The starting design was a 75-residue helical minibinder, modelled against an HTH MarR-type domain-containing protein from Enterococcaceae.

Starting binder: DNSDELKEIKEIFEDQMEVVKSLKPSKDRDWVIDFIEEALEYLESVDEDDDDGIDALYEVIKDIKDDIIPLMYFQ

Target, possibly one domain of the full protein: MVSEQEIVERLFEVYKLNRRYAEQKYGRFMPGRGQFNCLLVLDEKGTLTQKDLAAYLAIRSTSTGELLKKLAEKGLIKKEVDPKDKRSHLISLTEAGKEEAQRMKEKRSKAHQEMLTYLTAEEKQAFGQALAKIEQFYLEKEADVD

Computed backbone of the complex, before any changes:
């Protein structure tokens, strides 16, 4: 039987190993992670106001404007005046933006499959359920603080 | 406004370095010190109008603050 201490220590060691693997594969200073995250949020949520998009990305509003400008210059998003509030803009993916989001999703899915290569289907299910229970524990603790 | 943003980024890395150097010696600490040193070196190659370089540096600042430094307390 694996001890509780060993379980927790291995969890954090796996996280550190995964981080170092990603750094070796993609580099430490790869630009565009914010751009990628923006495309993924828009692909999942559809059209959003700039304010709501900034909230989903958990970044500063000043950074959001420059990020969107860069993505628009690449032809990956389009920005339209909100007909219901002319001071606001609606952000959505172009067709090229959808294609780029799909390419990045496929890379992510392949990396996840690779990470889990040694697990059986039953182990994947059990691991996912165990992680969800631990996540629930911490989410409940955050709610208790405030 | 001015592009003192690179100075601010440098100060953040220097502050993170001080925090890390105050921690108990370990292989993980040495790795983080090397990471911050590499970030400071990369910063020297970034111009004020290099938006991609600046974005990459902010992402590293966040990684160190939110992920790497907290993980060292589980040693």
């Amino acid at each position: 039987m694996v001890s509780e201490q060993e379980i927790v220590e291995r969890l954090f060691e796996v996280y550190k190993l995964n981080r170092r693997y990603a750094e070796q594969k993609y580099g430490r200073f790869m630009p565009g992670r914010g751009q990628f995250n923006c495309l993924l949020v828009l692909d999942e949520k559809g059209t959003l106001t700039q304010k709501d998009l900034a909230a989903y990305l958990a970044i500063r509003s000043t950074s959001t404007g420059e990020l969107l400008k860069k993505l628009a210059e690449k032809g990956l998003i389009k920005k339209e005046v909100d007909p219901k509030d002319k001071r606001s803009h609606l952000i959505s993916l172009t067709e090229a933006g959808k294609e780029e989001a799909q390419r990045m999703k496929e890379k992510r899915s392949k990396a996840h499959q690779e990470m889990l290569t040694y697990l059986t289907a039953e182990e994947k299910q059990a691991f996912g359920q165990a992680l969800a229970k631990i996540e629930q524990f911490y989410l409940e603790k955050e709610a208790d603080v405030d | 406004d001015n592009s003192d943003e690179l100075k601010e980024i440098k100060e953040i890395f220097e502050d993170q370095m001080e925090v890390v150097k105050s921690l108990k010696p370990s292989k993980d600490r040495d790795w983080v010190i090397d990471f911050i040193e590499e970030a400071l070196e990369y910063l020297e190659s970034v111009d004020e109008d290099d938006d991609d370089g600046i974005d990459a540096l902010y992402e590293v600042i966040k990684d160190i603050k939110d992920d790497i430094i907290p993980l060292m307390y589980f040693q």

All structures and outcomes described here were computed predictions, and none was tested experimentally.

The binder lay against the target with its second and third helices. On helix 2, Asp28 formed salt bridges with target Lys16 and Arg20, while Asp34, Phe35, Glu38, Ala39 and Tyr42 gathered around the target loop bearing Arg28 and Phe29. Helix 3 ran from that loop past target Arg33 and Arg19 to target Tyr15 and Phe12. Each trial mutated the working design, meaning the best design so far, and was judged against it.

## Trial 1: Position 60

The first mutation was valine 60 to histidine, in binder helix 3, where the valine rested against target Phe29. It was predicted to be damaging and was not kept. The variant could not be placed reliably on the target. A larger, more polar ring may have been a poor substitute for a compact hydrocarbon beside the phenylalanine.

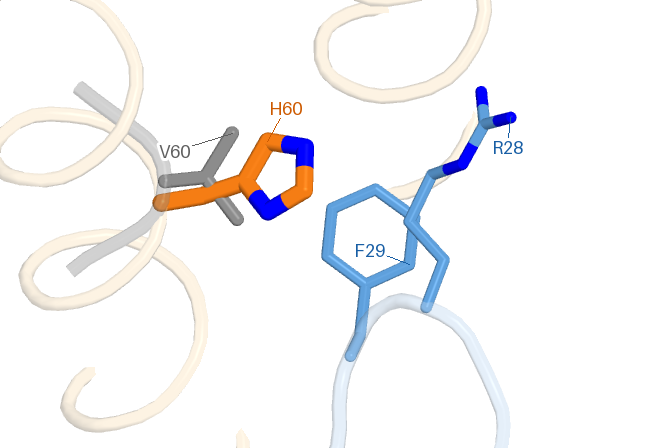
Valine 60 to histidine is shown with the old side chain in gray, the new one in orange, and target Arg28 and Phe29 in blue. In every panel, a dashed line is a polar contact in that particular model; the description keeps to bonds found in a majority of the models.

## Trial 2: Position 60

The same contact with target Phe29 was altered by mutating valine 60 to tryptophan. This too was predicted to be damaging, and the valine stayed. No dependable pose emerged. Because tryptophan is largely hydrophobic, the result suggested that size mattered here as well as polarity.

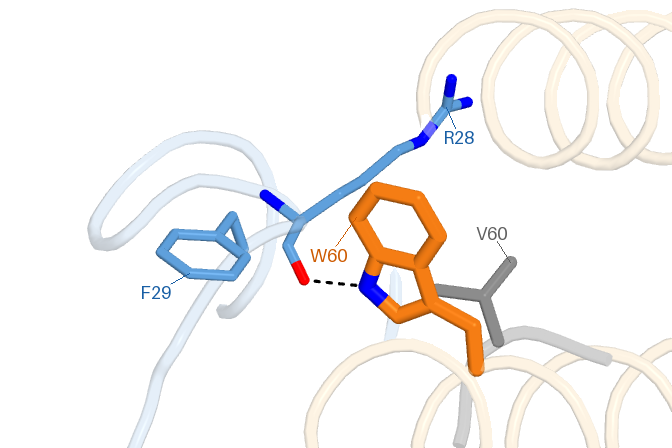
Valine 60 to tryptophan is shown beside target Arg28 and Phe29.

## Trial 3: Position 59

Glutamate 59 to lysine reversed a charge on helix 3. The glutamate had lain against target Arg33, forming a salt bridge with it and a hydrogen bond to the backbone of target Gly34. The predicted effect was damaging, so the mutation was dropped. The binder's placement became uncertain, plausibly because attraction to the arginine had turned into repulsion.

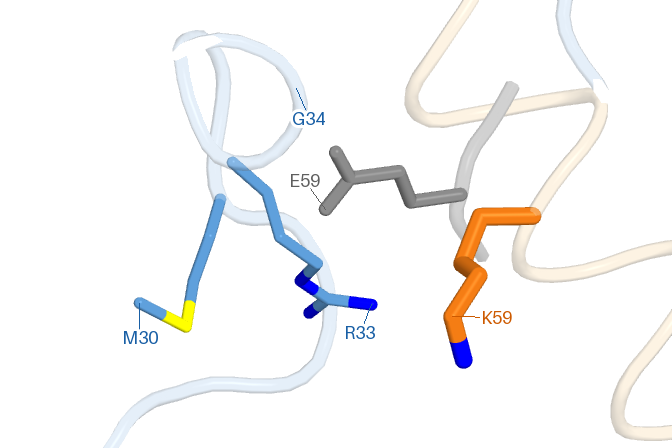
Glutamate 59 to lysine is shown with target Met30, Arg33 and Gly34.

## Trial 4: Position 52

Aspartate 52 to valine changed a residue near the start of helix 3 that touched target Pro31. Predicted to be damaging, it was set aside. The model gave no trustworthy arrangement of the complex. Although valine might seem a natural neighbour for proline, it removed a negative charge of the kind that often stabilizes the first turn of a helix.

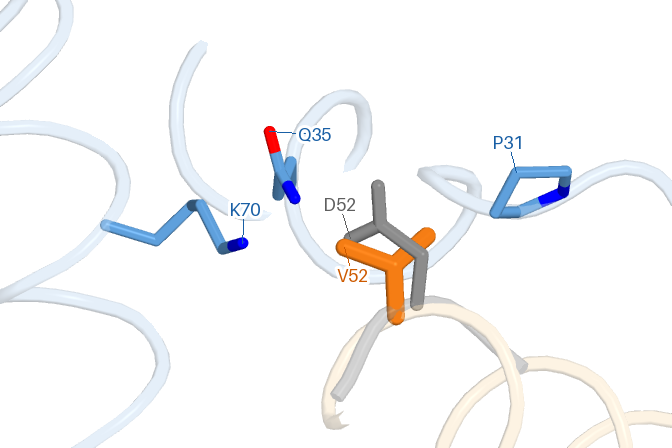
Aspartate 52 to valine is overlaid on the earlier design's pose, near target Pro31, Gln35 and Lys70.

## Trial 5: Position 63

In the middle of helix 3, aspartate 63 to leucine replaced a side chain that leaned on target Arg19 and formed salt bridges with both it and Arg33. The mutation was predicted to be damaging and was discarded. Its contacts could not be assigned with confidence, but leucine probably left the two arginines without a favorable countercharge.

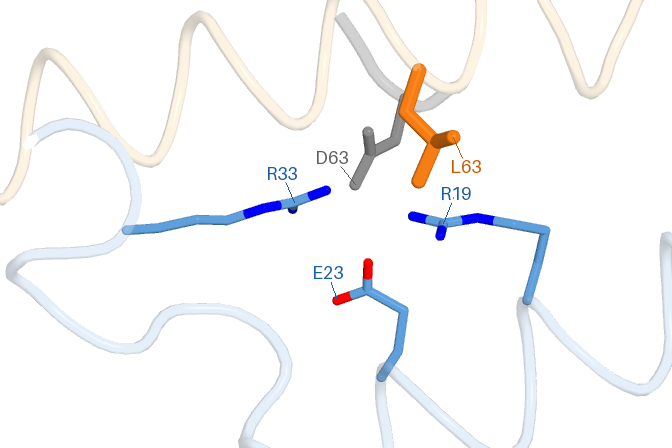
Aspartate 63 to leucine is shown among target Arg19, Glu23 and Arg33.

## Trial 6: Position 52

Aspartate 52 to isoleucine returned to the binder residue beside target Pro31. It was predicted to be damaging, leaving the starting sequence as the working design. As with valine, the pose was unresolved. Both results were consistent with a preference for a short, acidic side chain over a branched hydrophobic one.

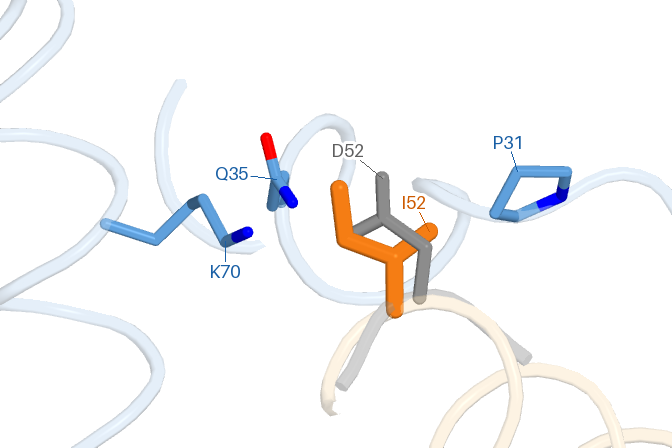
Aspartate 52 to isoleucine is superimposed on the earlier design's pose, with target Pro31, Gln35 and Lys70.

## Trial 7: Position 70

Proline 70 to isoleucine altered a residue late in helix 3 that had no consistent contact with the target. This mutation was predicted to be advantageous and entered the working design.

Ile70 settled against target Phe12 and Tyr15. Binder Tyr73 also gained contacts with target Val8 and Phe12, and binder Phe35 with target Phe29. In exchange, binder Ala56 lost touch with Phe29, and the hydrogen bonds from Glu59 to target Gly34 and from Asp67 to target Tyr15 disappeared. Isoleucine probably helped by covering an aromatic patch and by restoring the backbone hydrogen bond that proline cannot donate within a helix.

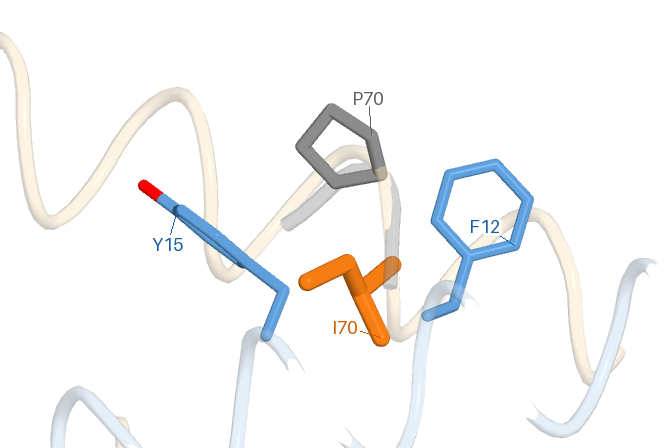
Proline 70 to isoleucine is shown with target Phe12 and Tyr15, the old binder overlaid on the new pose.

## Trial 8: Positions 3 and 60

Serine 3 to glutamate was combined with valine 60 to histidine. Ser3, in helix 1, had no lasting target contact, whereas Val60 still met target Phe29. The pair was predicted to be severely damaging, and neither was retained. No reliable complex was obtained. Histidine was the likelier cause given trial 1, although this trial alone could not separate the two.

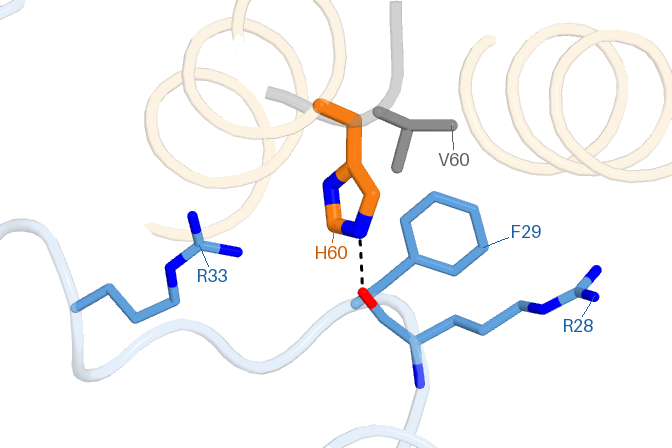
Valine 60 to histidine is shown near target Arg28, Phe29 and Arg33.

## Trial 9: Position 60

Valine 60 to histidine was next made alone in the working design, again at the contact with target Phe29. The prediction was once more severely damaging, and Val60 was kept. The binding geometry remained undefined. Histidine was thus sufficient for a large loss without the mutation at position 3, presumably because it fitted poorly against the target loop.

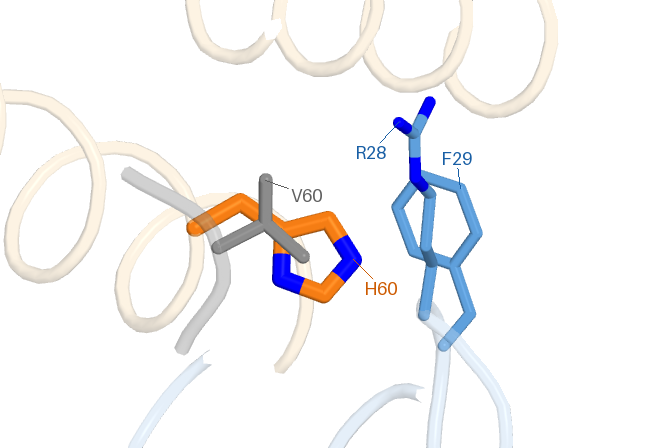
Valine 60 to histidine is shown next to target Arg28 and Phe29.

## Trial 10: Position 35

On helix 2, phenylalanine 35 to aspartate replaced a ring that lay against target Arg28 and Phe29. This was predicted to be damaging and was not carried forward. The variant had no convincing pose. An aspartate could in principle pair with the arginine, but that apparently did not compensate for losing a broad nonpolar surface.

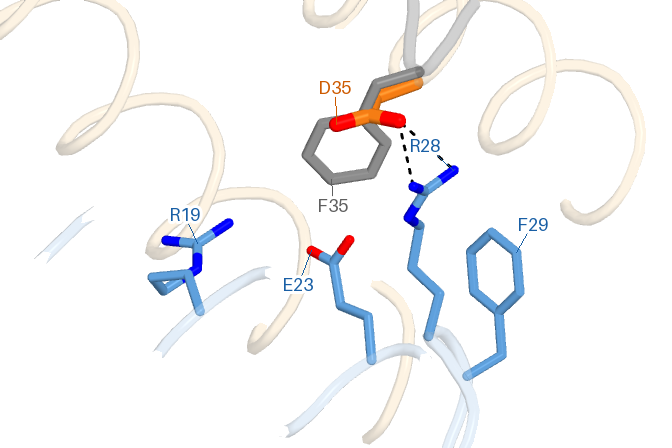
Phenylalanine 35 to aspartate is shown with target Arg19, Glu23, Arg28 and Phe29.

## Trial 11: Position 72

Methionine 72 to isoleucine changed a helix 3 residue with no persistent partner on the target. It was predicted to be tolerated, with essentially no change, and the working design kept its methionine. Ile72 likewise made no regular contact, which probably accounted for the neutral result.

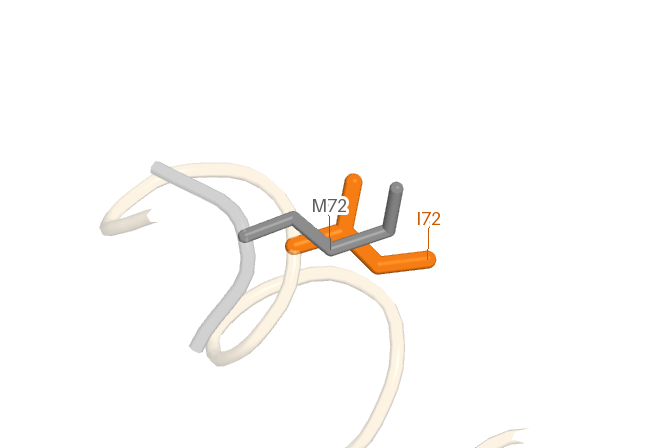
Methionine 72 to isoleucine is shown, with no target residue near enough to be drawn.

## Trial 12: Position 52

Aspartate 52 to glutamate lengthened a side chain that, in the working design, formed a salt bridge with target Lys70. Although the charge was preserved, the mutation was predicted to be damaging and was rejected. Glu52 held no stable contact with the target. Together with the valine and isoleucine results, this suggested that the site depended on aspartate's short reach as well as its charge.

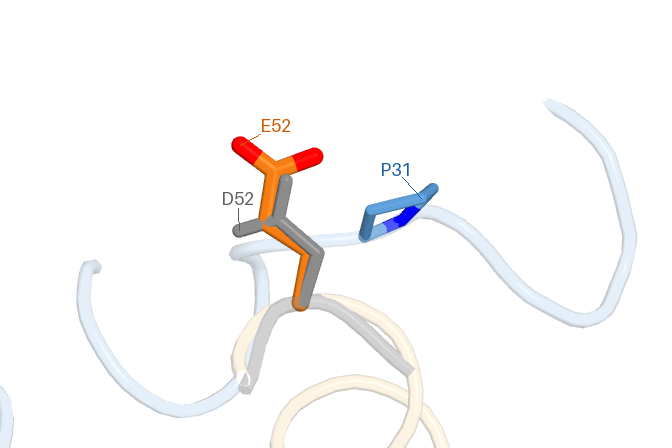
Aspartate 52 to glutamate is shown near target Pro31, with the old binder superimposed on the new pose.

## Trial 13: Position 38

Glutamate 38 to methionine altered a helix 2 residue that touched target Arg28 and Phe29 and formed a salt bridge with the arginine. A damaging effect was predicted, so the glutamate remained. The model did not settle on a credible pose. Methionine could offer a similar length for packing, which pointed to the lost charge as the likely cause.

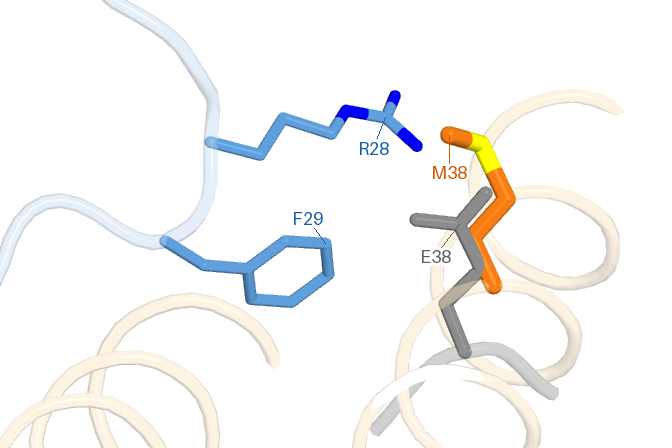
Glutamate 38 to methionine is shown beside target Arg28 and Phe29.

## Trial 14: Position 60

Valine 60 to arginine placed a long, basic side chain at the binder's contact with target Phe29. It was predicted to be damaging and was not adopted. The binder again could not be positioned with confidence. Histidine, tryptophan and arginine are all larger than valine, so limited room was the simplest shared explanation, with repulsion from nearby target arginines perhaps contributing here.

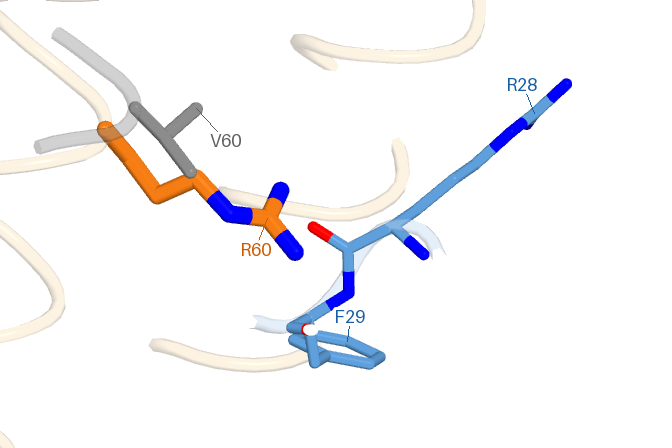
Valine 60 to arginine is shown with target Arg28 and Phe29.

## Trial 15: Position 56

Alanine 56 to isoleucine enlarged a helix 3 residue one turn from Val60. The alanine had initially touched target Phe29 and Pro31 but had no sustained contact in the working design. The mutation was predicted to be advantageous and was carried forward alongside Ile70.

Ile56 reached both Phe29 and Pro31. Elsewhere, binder Trp31 picked up a contact with target Glu23 and binder Ile70 with target Lys16, while binder Ala39 lost its contact with Phe29. The larger hydrophobic side chain probably filled a gap beside the loop that alanine had left open.

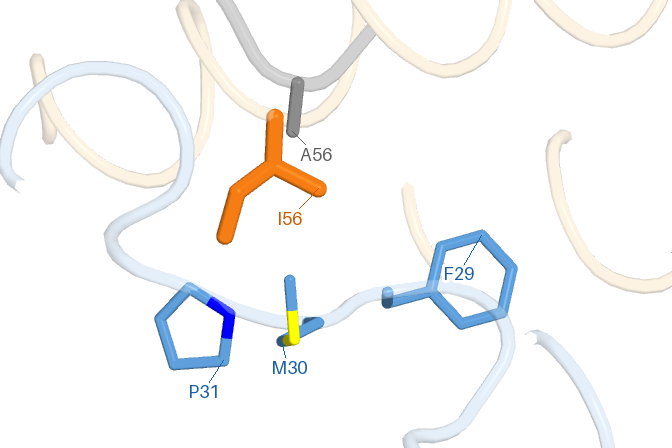
Alanine 56 to isoleucine is shown with target Phe29, Met30 and Pro31.

## Trial 16: Positions 35 and 63

Phenylalanine 35 to aspartate was paired with aspartate 63 to tyrosine. Phe35 had rested on target Arg28 and Phe29, and Asp63 had formed salt bridges with target Arg19 and Arg33. Together they were predicted to be strongly damaging, and both were discarded. No reliable pose was available to interpret. Losing aromatic packing and charge pairing at once may have compounded the harm, but the tyrosine's own effect was not isolated.

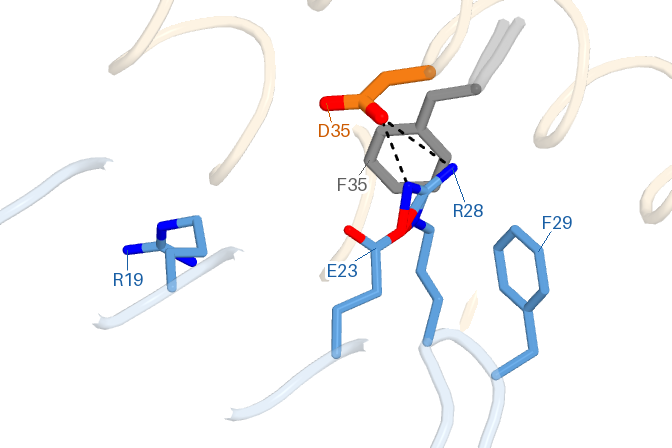
Phenylalanine 35 to aspartate is shown among target Arg19, Glu23, Arg28 and Phe29.

## Trial 17: Positions 51 and 58

Aspartate 51 to tyrosine and tyrosine 58 to aspartate were made together in helix 3. Asp51 had sat against the like-charged target Glu66, and Tyr58 against target Arg60. The combination was predicted to be advantageous, and both mutations joined the working design.

Tyr51 lay against Glu66, and its backbone formed a hydrogen bond with target Lys70. Asp58 touched target Ile59, formed a salt bridge with Arg60 and made a hydrogen bond with target Ser63. Binder helix 1 also gained contacts: Glu5 made a hydrogen bond with target Thr62, while Glu8 paired with Arg60 and Ile9 leaned against it. The salt bridge from binder Asp63 to target Arg19 was lost. Relief of repulsion at one site and new charge pairing at the other may both have helped, but neither mutation was tested alone.

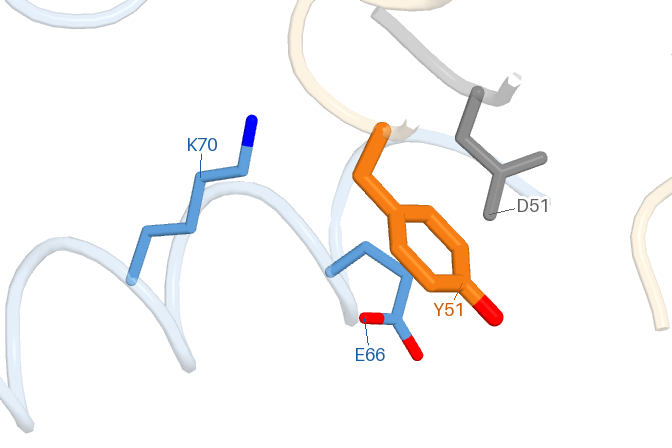
Aspartate 51 to tyrosine is shown beside target Glu66 and Lys70.

## The resulting design and the target's preferences

The best design carried proline 70 to isoleucine, alanine 56 to isoleucine, aspartate 51 to tyrosine and tyrosine 58 to aspartate. It was predicted to be far better than the start, and its interface was modelled with confidence.

Final binder: DNSDELKEIKEIFEDQMEVVKSLKPSKDRDWVIDFIEEALEYLESVDEDDYDGIDILDEVIKDIKDDIIILMYFQ

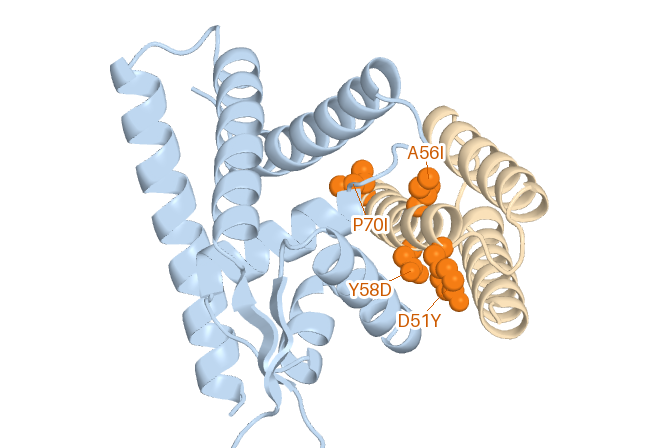
The final complex is shown with the target in pale blue, the binder in pale orange, and side chains that differ from the start as orange spheres.

The predictions favored hydrophobic side chains of suitable size at two patches. At the target's Arg28 to Pro31 loop, these were an aromatic ring at binder position 35, isoleucine at 56 and the compact valine at 60. At target Phe12 and Tyr15, isoleucine was preferred to proline at binder position 70, with further packing from Tyr73 and Phe74, which were not varied.

Around these patches, the predictions favored acidic binder residues facing basic target residues: Glu38 at Arg28, Asp52 at Lys70, and Glu59 and Asp63 near Arg33. Asp58 at target Arg60 was favored in combination with an uncharged Tyr51 beside target Glu66. The changes to avoid, by the same predictions, were bulky or basic residues at 60, aspartate at 35, charge reversal at 59, loss of the acid at 38 or 63, and a longer or hydrophobic replacement for Asp52.